# Fitting a helical minibinder to a cytochrome c

Target, cytochrome c from Sunxiuqinia (possibly one domain of it): MTGTQALGEPHPGKAVYQKYCLTCHQSDGSGVPGMFPPLSPNEWIADKDKMIELMLNGQSGEITVNGEVYNSLMPAHDFLSDEQIADVISYVRMSFGNDLEAVSQEEVAAAR

Starting binder, 69 residues: QSEKEREKLLERAAELIEFLRELAKGGEEIFTKMIDIFEKRIKIITSEKELKALLKALETLAEVLLANQ

Structure prediction before any mutation:
């Protein structure tokens, strides 16, 4: 059961992903070459603190993900609740080939 | 090949941008920011491949906005 939660109920971060992340990162997490990085296993996804900072503060300019260059603006998503941010980061960290530990809303609150 | 296909894609992108701005009116500010990002990138894209990828993202945003009406 790759990328799915308990039977009968979707992961709480999935709806957040579909509304706010899908446009840039796409349904399969592939992103957009040169613009928006993929969400398959990479050094950014692996780092909880960096994921939280990214959601709260956004990212601009050129970055490298798994040796590939991407240049775009990810707007800040600090208008989302701590729970929503934790839920969507946790969803990404267990989807798209990732199998990583969840992030708590307390961890998000601490980073604000 | 070519300038003709690229021009056709740019026209499609411009039409989608206008459509998306209408859909996003009165909604959450984040979607207007996304549209601004896409519009800015269109002005500097030189590759047909990148332009097609951006068009896919614009179409995805239309789906998101329509689903959240």
């Amino acid at each position: 059961m790759t990328g799915t939660q308990a039977l009968g109920e979707p992961h709480p971060g999935k709806a957040v992903y579909q509304k706010y992340c899908l446009t840039c990162h796409q349904s399969d997490g592939s992103g957009v070459p040169g613009m928006f990085p993929p969400l398959s296993p990479n050094e950014w996804i692996a780092d909880k603190d960096k994921m939280i900072e990214l959601m709260l503060n956004g990212q601009s300019g050129e970055i490298t993900v798994n040796g590939e260059v991407y240049n775009s603006l990810m707007p800040a998503h600090d208008f989302l609740s701590d729970e929503q941010i934790a839920d969507v980061i946790s969803y990404v960290r267990m989807s798209f080939g990732n199998d990583l530990e969840a992030v708590s809303q307390e961890e998000v609150a601490a980073a604000r | 090949q070519s300038e003709k296909e690229r021009e056709k894609l740019l026209e499609r992108a411009a039409e989608l941008i206008e459509f998306l701005r209408e859909l996003a009116k009165g909604g959450e500010e984040i979607f207007t920011k996304m549209i601004d990002i896409f519009e800015k990138r269109i002005k500097i894209i030189t590759s047909e491949k990148e332009l097609k990828a951006l068009l896919k993202a614009l179409e995805t945003l239309a789906e998101v906005l329509l689903a959240n009406q």

The site combines a helical stretch of the target, including Lys19, Tyr20 and Thr23, with loops carrying Met35, Phe36, Asn71 and Pro75. The binder faces it with its second and third helices and the loop preceding them. All structures and binding outcomes here come from computation, not experiment. Each variant is made from, and compared with, the incumbent, the best design so far.

## The binder's second helix

What happens on changing arginine 41 to alanine?

Result: Predicted affinity decreases. Arg41 hydrogen-bonds to the backbone of target Gly34 and Asn71, whereas alanine keeps only the packing against Met35. A methyl group probably offers too little to these loops.

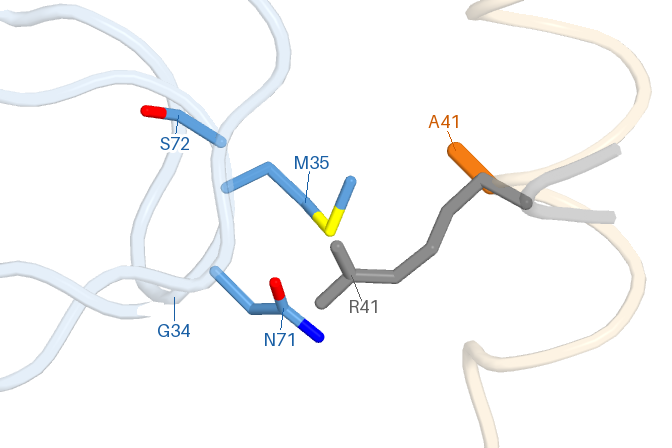
Arginine 41 to alanine near target Gly34, Met35 and Asn71, with the old side chain gray, the new one orange and target residues blue. The close-ups each come from a single predicted structure, whose polar contacts are dashed; the text goes by what most predictions agree on, which may be fewer bonds.

What about glutamate 29 to proline, methionine 34 to glutamine and arginine 41 to tryptophan together?

Result: The variant scores above the incumbent and replaces it. Gln34 trades packing on target Tyr20 and Thr23 for a hydrogen bond to the Tyr20 backbone. Trp41 gives up arginine's backbone bonds but lies against Met35, Asn71 and Ser72, hydrogen-bonding to the last. Position 29 has no lasting contact either way. Binder Ile37, Phe38 and Ile45 also gain packing, suggesting a closer fit, though no single mutation can be credited.

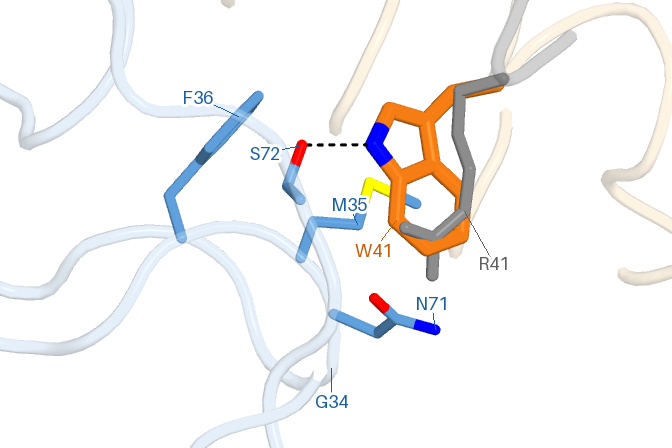
Arginine 41 to tryptophan beside target Met35, Asn71 and Ser72.

How does isoleucine 30 to alanine fare?

Result: It is expected to reduce affinity sharply. Ile30 nestles among target Tyr20, Pro75, His77 and Phe79; alanine reaches only Tyr20 and Phe79. Binder Phe31 also loses Tyr20, and Trp41 exchanges Ser72 for Phe36. Filling this ring-lined patch seems to help seat the whole helix.

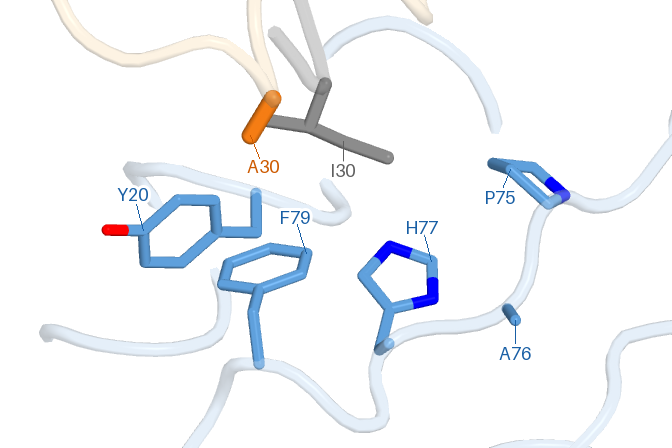
Isoleucine 30 to alanine among target Tyr20, Pro75, His77 and Phe79.

## The faces opposite target Lys19 and Thr23

What follows from glutamate 28 to glutamine, phenylalanine 31 to methionine and leucine 61 to alanine?

Result: The variant is far inferior by the score, with no reliable binding pose. In the incumbent, Glu28 in the binder's loop forms a salt bridge with target Lys19 and a hydrogen bond with Tyr20, Phe31 rests on both, and Leu61 meets Thr23. Losing the charge, the ring or the bulk could each contribute.

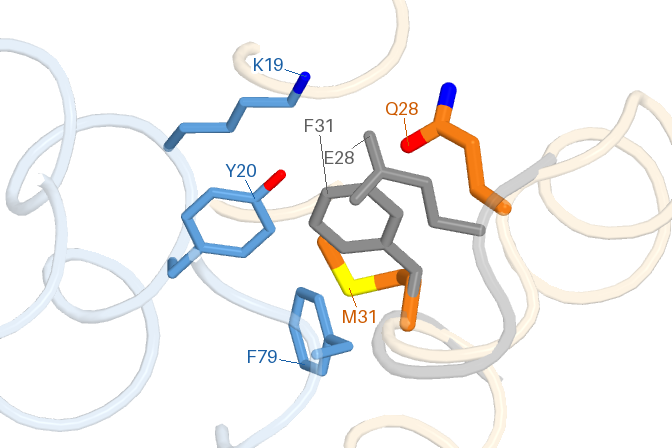
Glutamate 28 to glutamine and phenylalanine 31 to methionine, overlaid on the earlier design's pose near target Lys19 and Tyr20.

On the third helix, what does alanine 57 to aspartate do?

Result: It is predicted to destabilize the complex. Alanine only grazes target Thr23 and Gln26, while aspartate presses on Thr23 and hydrogen-bonds to Gln26. The added contacts do not explain the decline; perhaps stripping water from a short, charged side chain costs more than they return.

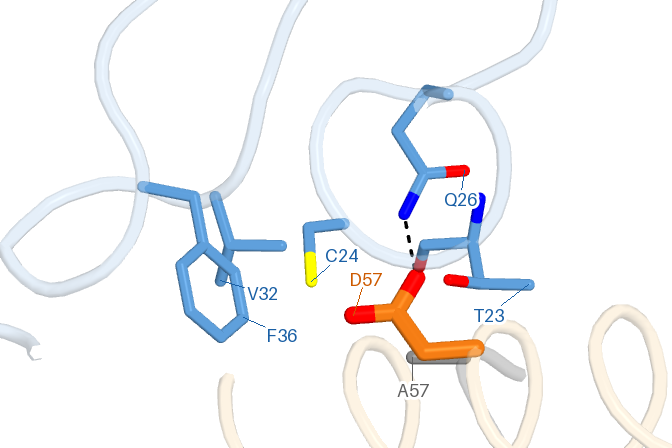
Alanine 57 to aspartate beside target Thr23 and Gln26.

And leucine 61 to valine, one turn along?

Result: This variant scores below the incumbent. Both residues touch target Thr23, so the contacts offer no clear reason. Valine is shorter and less suited to helices, and either could matter.

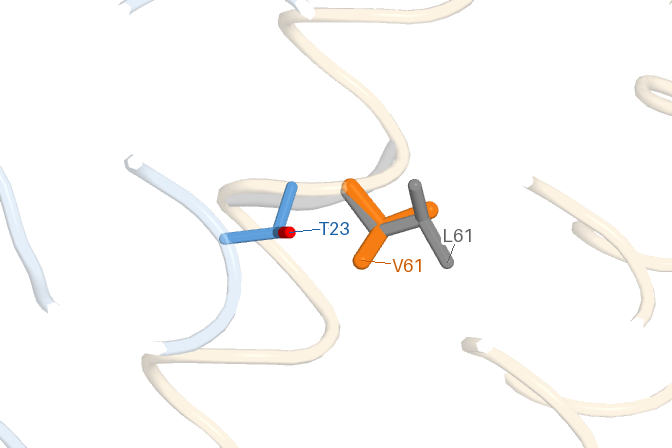
Leucine 61 to valine next to target Thr23.

Back on the second helix, what comes of phenylalanine 31 to glutamate?

Result: Predicted affinity falls steeply, and the binder's placement becomes uncertain. Glutamate could in principle pair with target Lys19, but the phenyl ring probably does more by covering Tyr20 and the lysine's hydrocarbon stem.

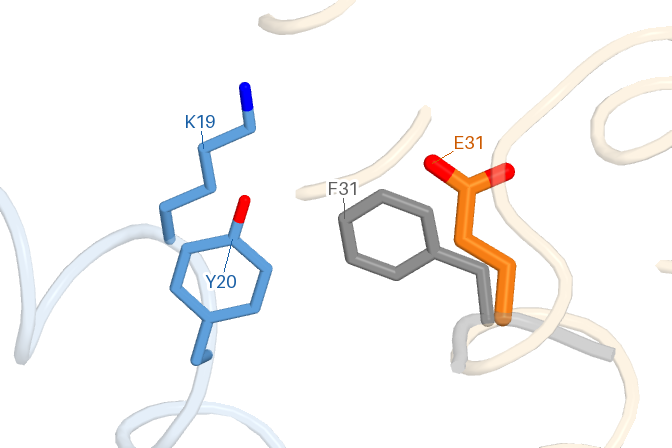
Phenylalanine 31 to glutamate by target Lys19 and Tyr20.

## Along the two contact helices

How do isoleucine 30 to lysine, glutamine 34 to methionine and alanine 53 to proline fare together?

Result: They score far below the incumbent and yield no trustworthy pose. Lysine brings charge to the position facing the target's ring-lined patch, and methionine cannot make Gln34's hydrogen bond. Ala53 only brushes target Val32, but proline there may distort the third helix. These effects cannot be separated.

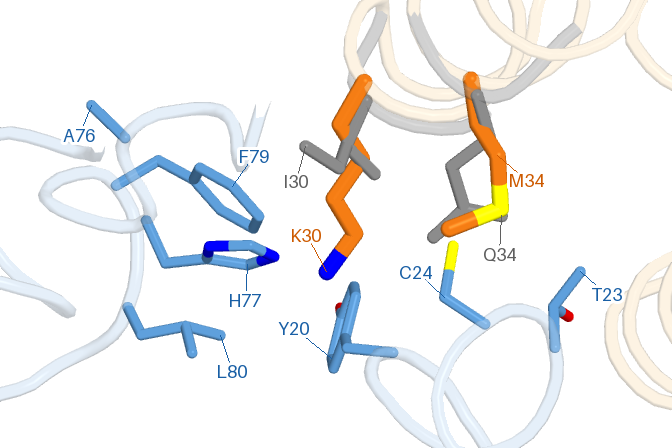
Isoleucine 30 to lysine and glutamine 34 to methionine, overlaid on the earlier design's pose near target Tyr20, Thr23 and Phe79.

What is the effect of phenylalanine 38 to leucine?

Result: It is expected to enhance affinity, and the variant becomes the incumbent. Phe38 touches target Thr23, Cys24 and Phe36, while leucine retains only Phe36. Lost contacts do not explain a gain, but a smaller nonpolar group may fit here with less crowding.

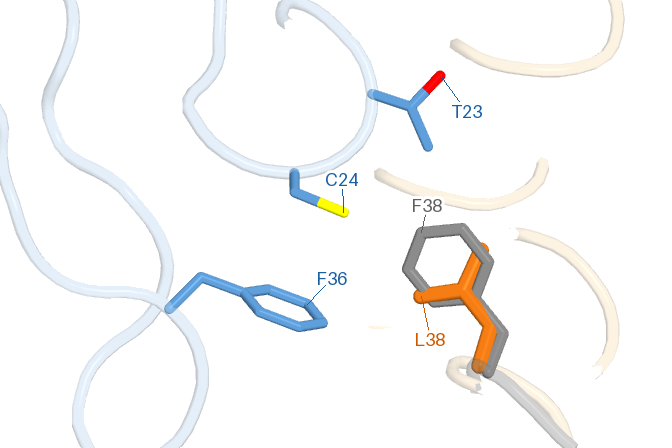
Phenylalanine 38 to leucine near target Thr23, Cys24 and Phe36.

What about isoleucine 30 to leucine, leucine 54 to alanine and leucine 61 to isoleucine?

Result: Predicted affinity drops greatly, and no dependable pose emerges. The swaps at 30 and 61 preserve size but move a branch point, while alanine shortens the side chain resting on target Met35. Staying nonpolar is apparently not enough, though the responsible mutation is unknown.

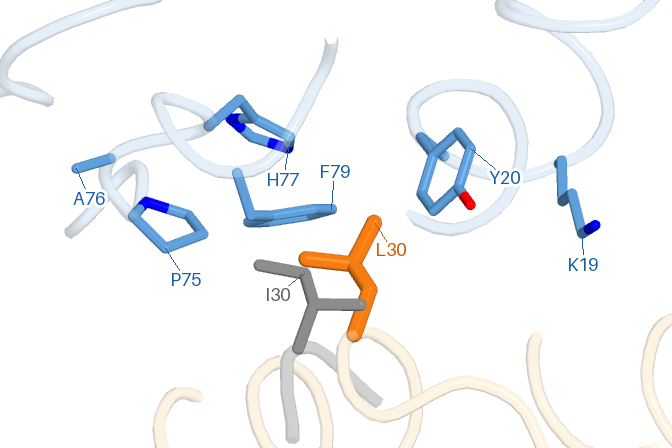
Isoleucine 30 to leucine among target Tyr20, Pro75, His77 and Phe79.

How does the complex respond to isoleucine 30 to threonine, isoleucine 37 to valine and leucine 61 to phenylalanine?

Result: The set is predicted to destabilize it severely, leaving the pose unresolved. Threonine is smaller and more polar than Ile30, valine trims the side chain packed against target Phe36, Leu73 and Pro75, and phenylalanine adds bulk near Thr23. Gaps, crowding or both may be responsible.

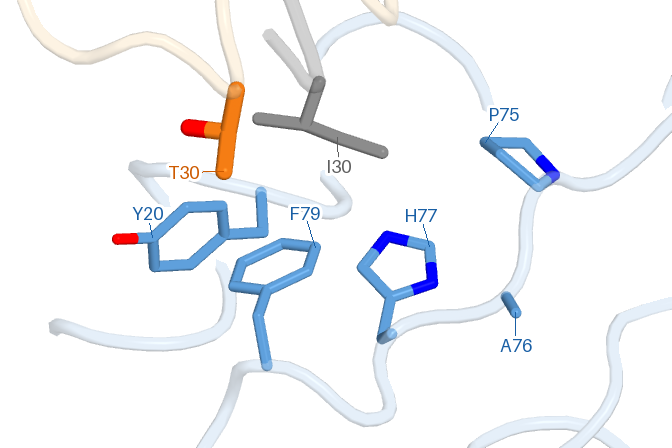
Isoleucine 30 to threonine facing target Tyr20, Pro75, His77 and Phe79.

What does phenylalanine 31 to glutamine do?

Result: It is far inferior by the score. Gln31 holds no consistent contact where the ring covered target Lys19 and Tyr20, and binder Asn68 loses Lys19 too. Since neutral glutamine and charged glutamate both fare badly, the missing ring is a likelier cause than charge.

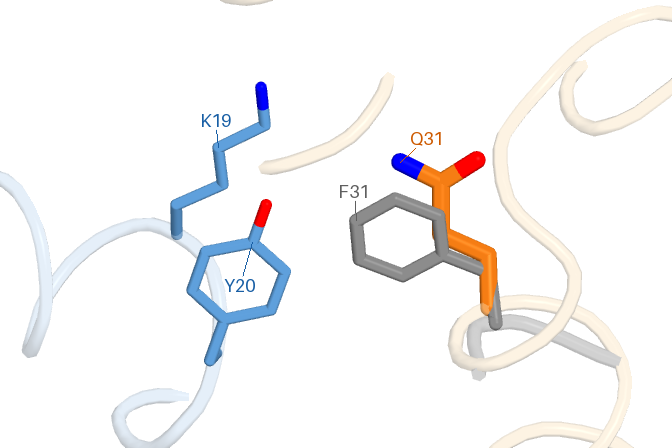
Phenylalanine 31 to glutamine by target Lys19 and Tyr20.

## The edges of the interface

What happens with lysine 33 to tyrosine, on the second helix?

Result: Predicted affinity is essentially unchanged, and the incumbent keeps Lys33. Either residue merely skims target Pro75, so the added ring seems to have little to pack against.

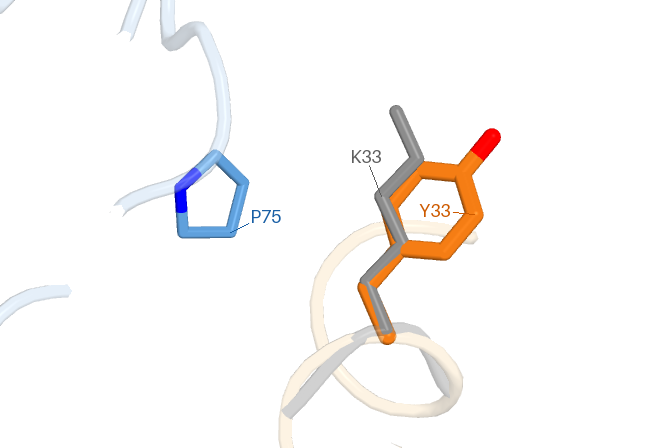
Lysine 33 to tyrosine near target Pro75.

And alanine 57 to arginine, on the third?

Result: Predicted affinity increases, making this the new incumbent. Where alanine scarcely reached the target, arginine hydrogen-bonds to the Thr23 backbone and to Gln26, and lies along Gln26 and Val32. Aspartate also bonded to Gln26, so the advantage plausibly comes from arginine's reach and its ability to donate a hydrogen bond to a backbone carbonyl.

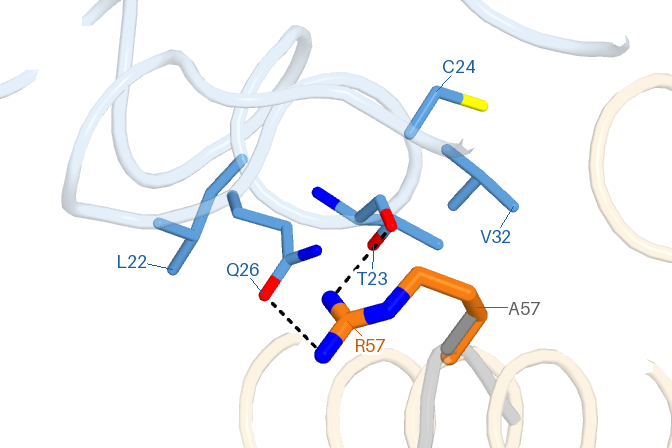
Alanine 57 to arginine beside target Thr23, Gln26 and Val32.

What follows from glutamate 28 to isoleucine, leucine 54 to alanine and asparagine 68 to arginine?

Result: The variant scores far below the incumbent, without a convincing pose. Isoleucine cannot form Glu28's bonds to target Lys19 and Tyr20, and alanine offers Met35 less surface. Arginine puts a positive charge where Asn68 touched Lys19, which may add repulsion. None of these is tested alone.

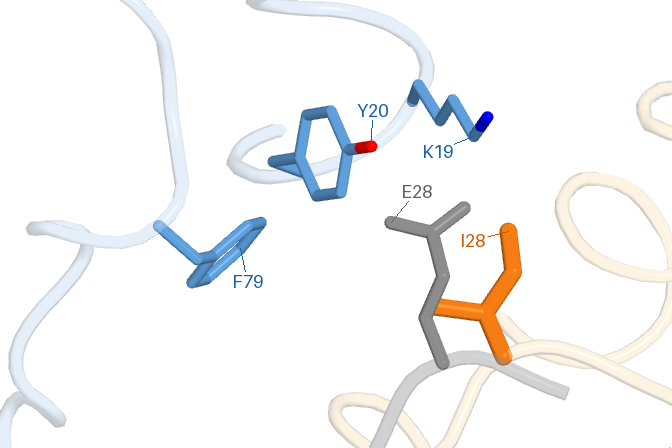
Glutamate 28 to isoleucine, overlaid on the earlier design's pose near target Lys19 and Tyr20.

How do phenylalanine 31 to leucine, isoleucine 37 to leucine and arginine 57 to isoleucine fare?

Result: They are expected to reduce affinity greatly, and the binder cannot be placed with confidence. The mutations remove the ring over target Tyr20, reshape the side chain against Leu73 and Pro75, and eliminate Arg57's hydrogen bonds. Any of these could contribute.

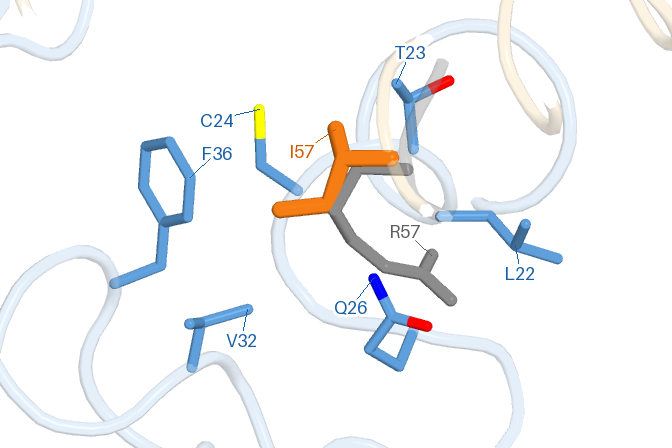
Arginine 57 to isoleucine near target Thr23, Gln26 and Val32.

## What the target wants from a binder

The best design overall: QSEKEREKLLERAAELIEFLRELAKGGEPIFTKQIDILEKWIKIITSEKELKALLKRLETLAEVLLANQ

It carries Pro29, Gln34, Leu38, Trp41 and Arg57, scores far above the starting binder and has a confidently predicted interface.

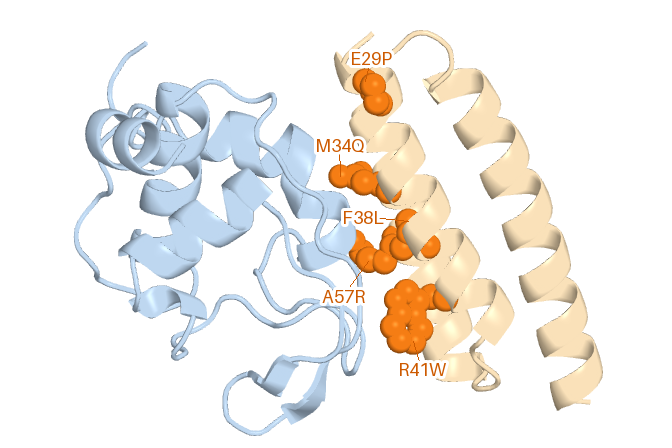
The final complex, with the target pale blue, the binder pale orange and side chains that differ from the start as orange spheres.

The predictions favor a nonpolar center: binder Ile30 among target Tyr20, Pro75, His77 and Phe79, the Phe31 ring over Lys19 and Tyr20, and leucine rather than phenylalanine at 38, against Phe36. Around it, they favor long side chains that both pack and hydrogen-bond, with Arg57 at target Thr23 and Gln26, and Trp41 at Met35 and Ser72.

Trp41 and the backbone-bonding Gln34 score better only as part of a combination with Pro29. Glu28's salt bridge and the packing of Ile37 and Leu54 look worth keeping, though these too are tested only alongside other mutations.

The predictions argue against alanine at binder positions 30 or 41, glutamate or glutamine at 31, aspartate at 57 and valine at 61. They reward side chains suited to their surroundings in shape and chemistry, which does not always mean making more contacts.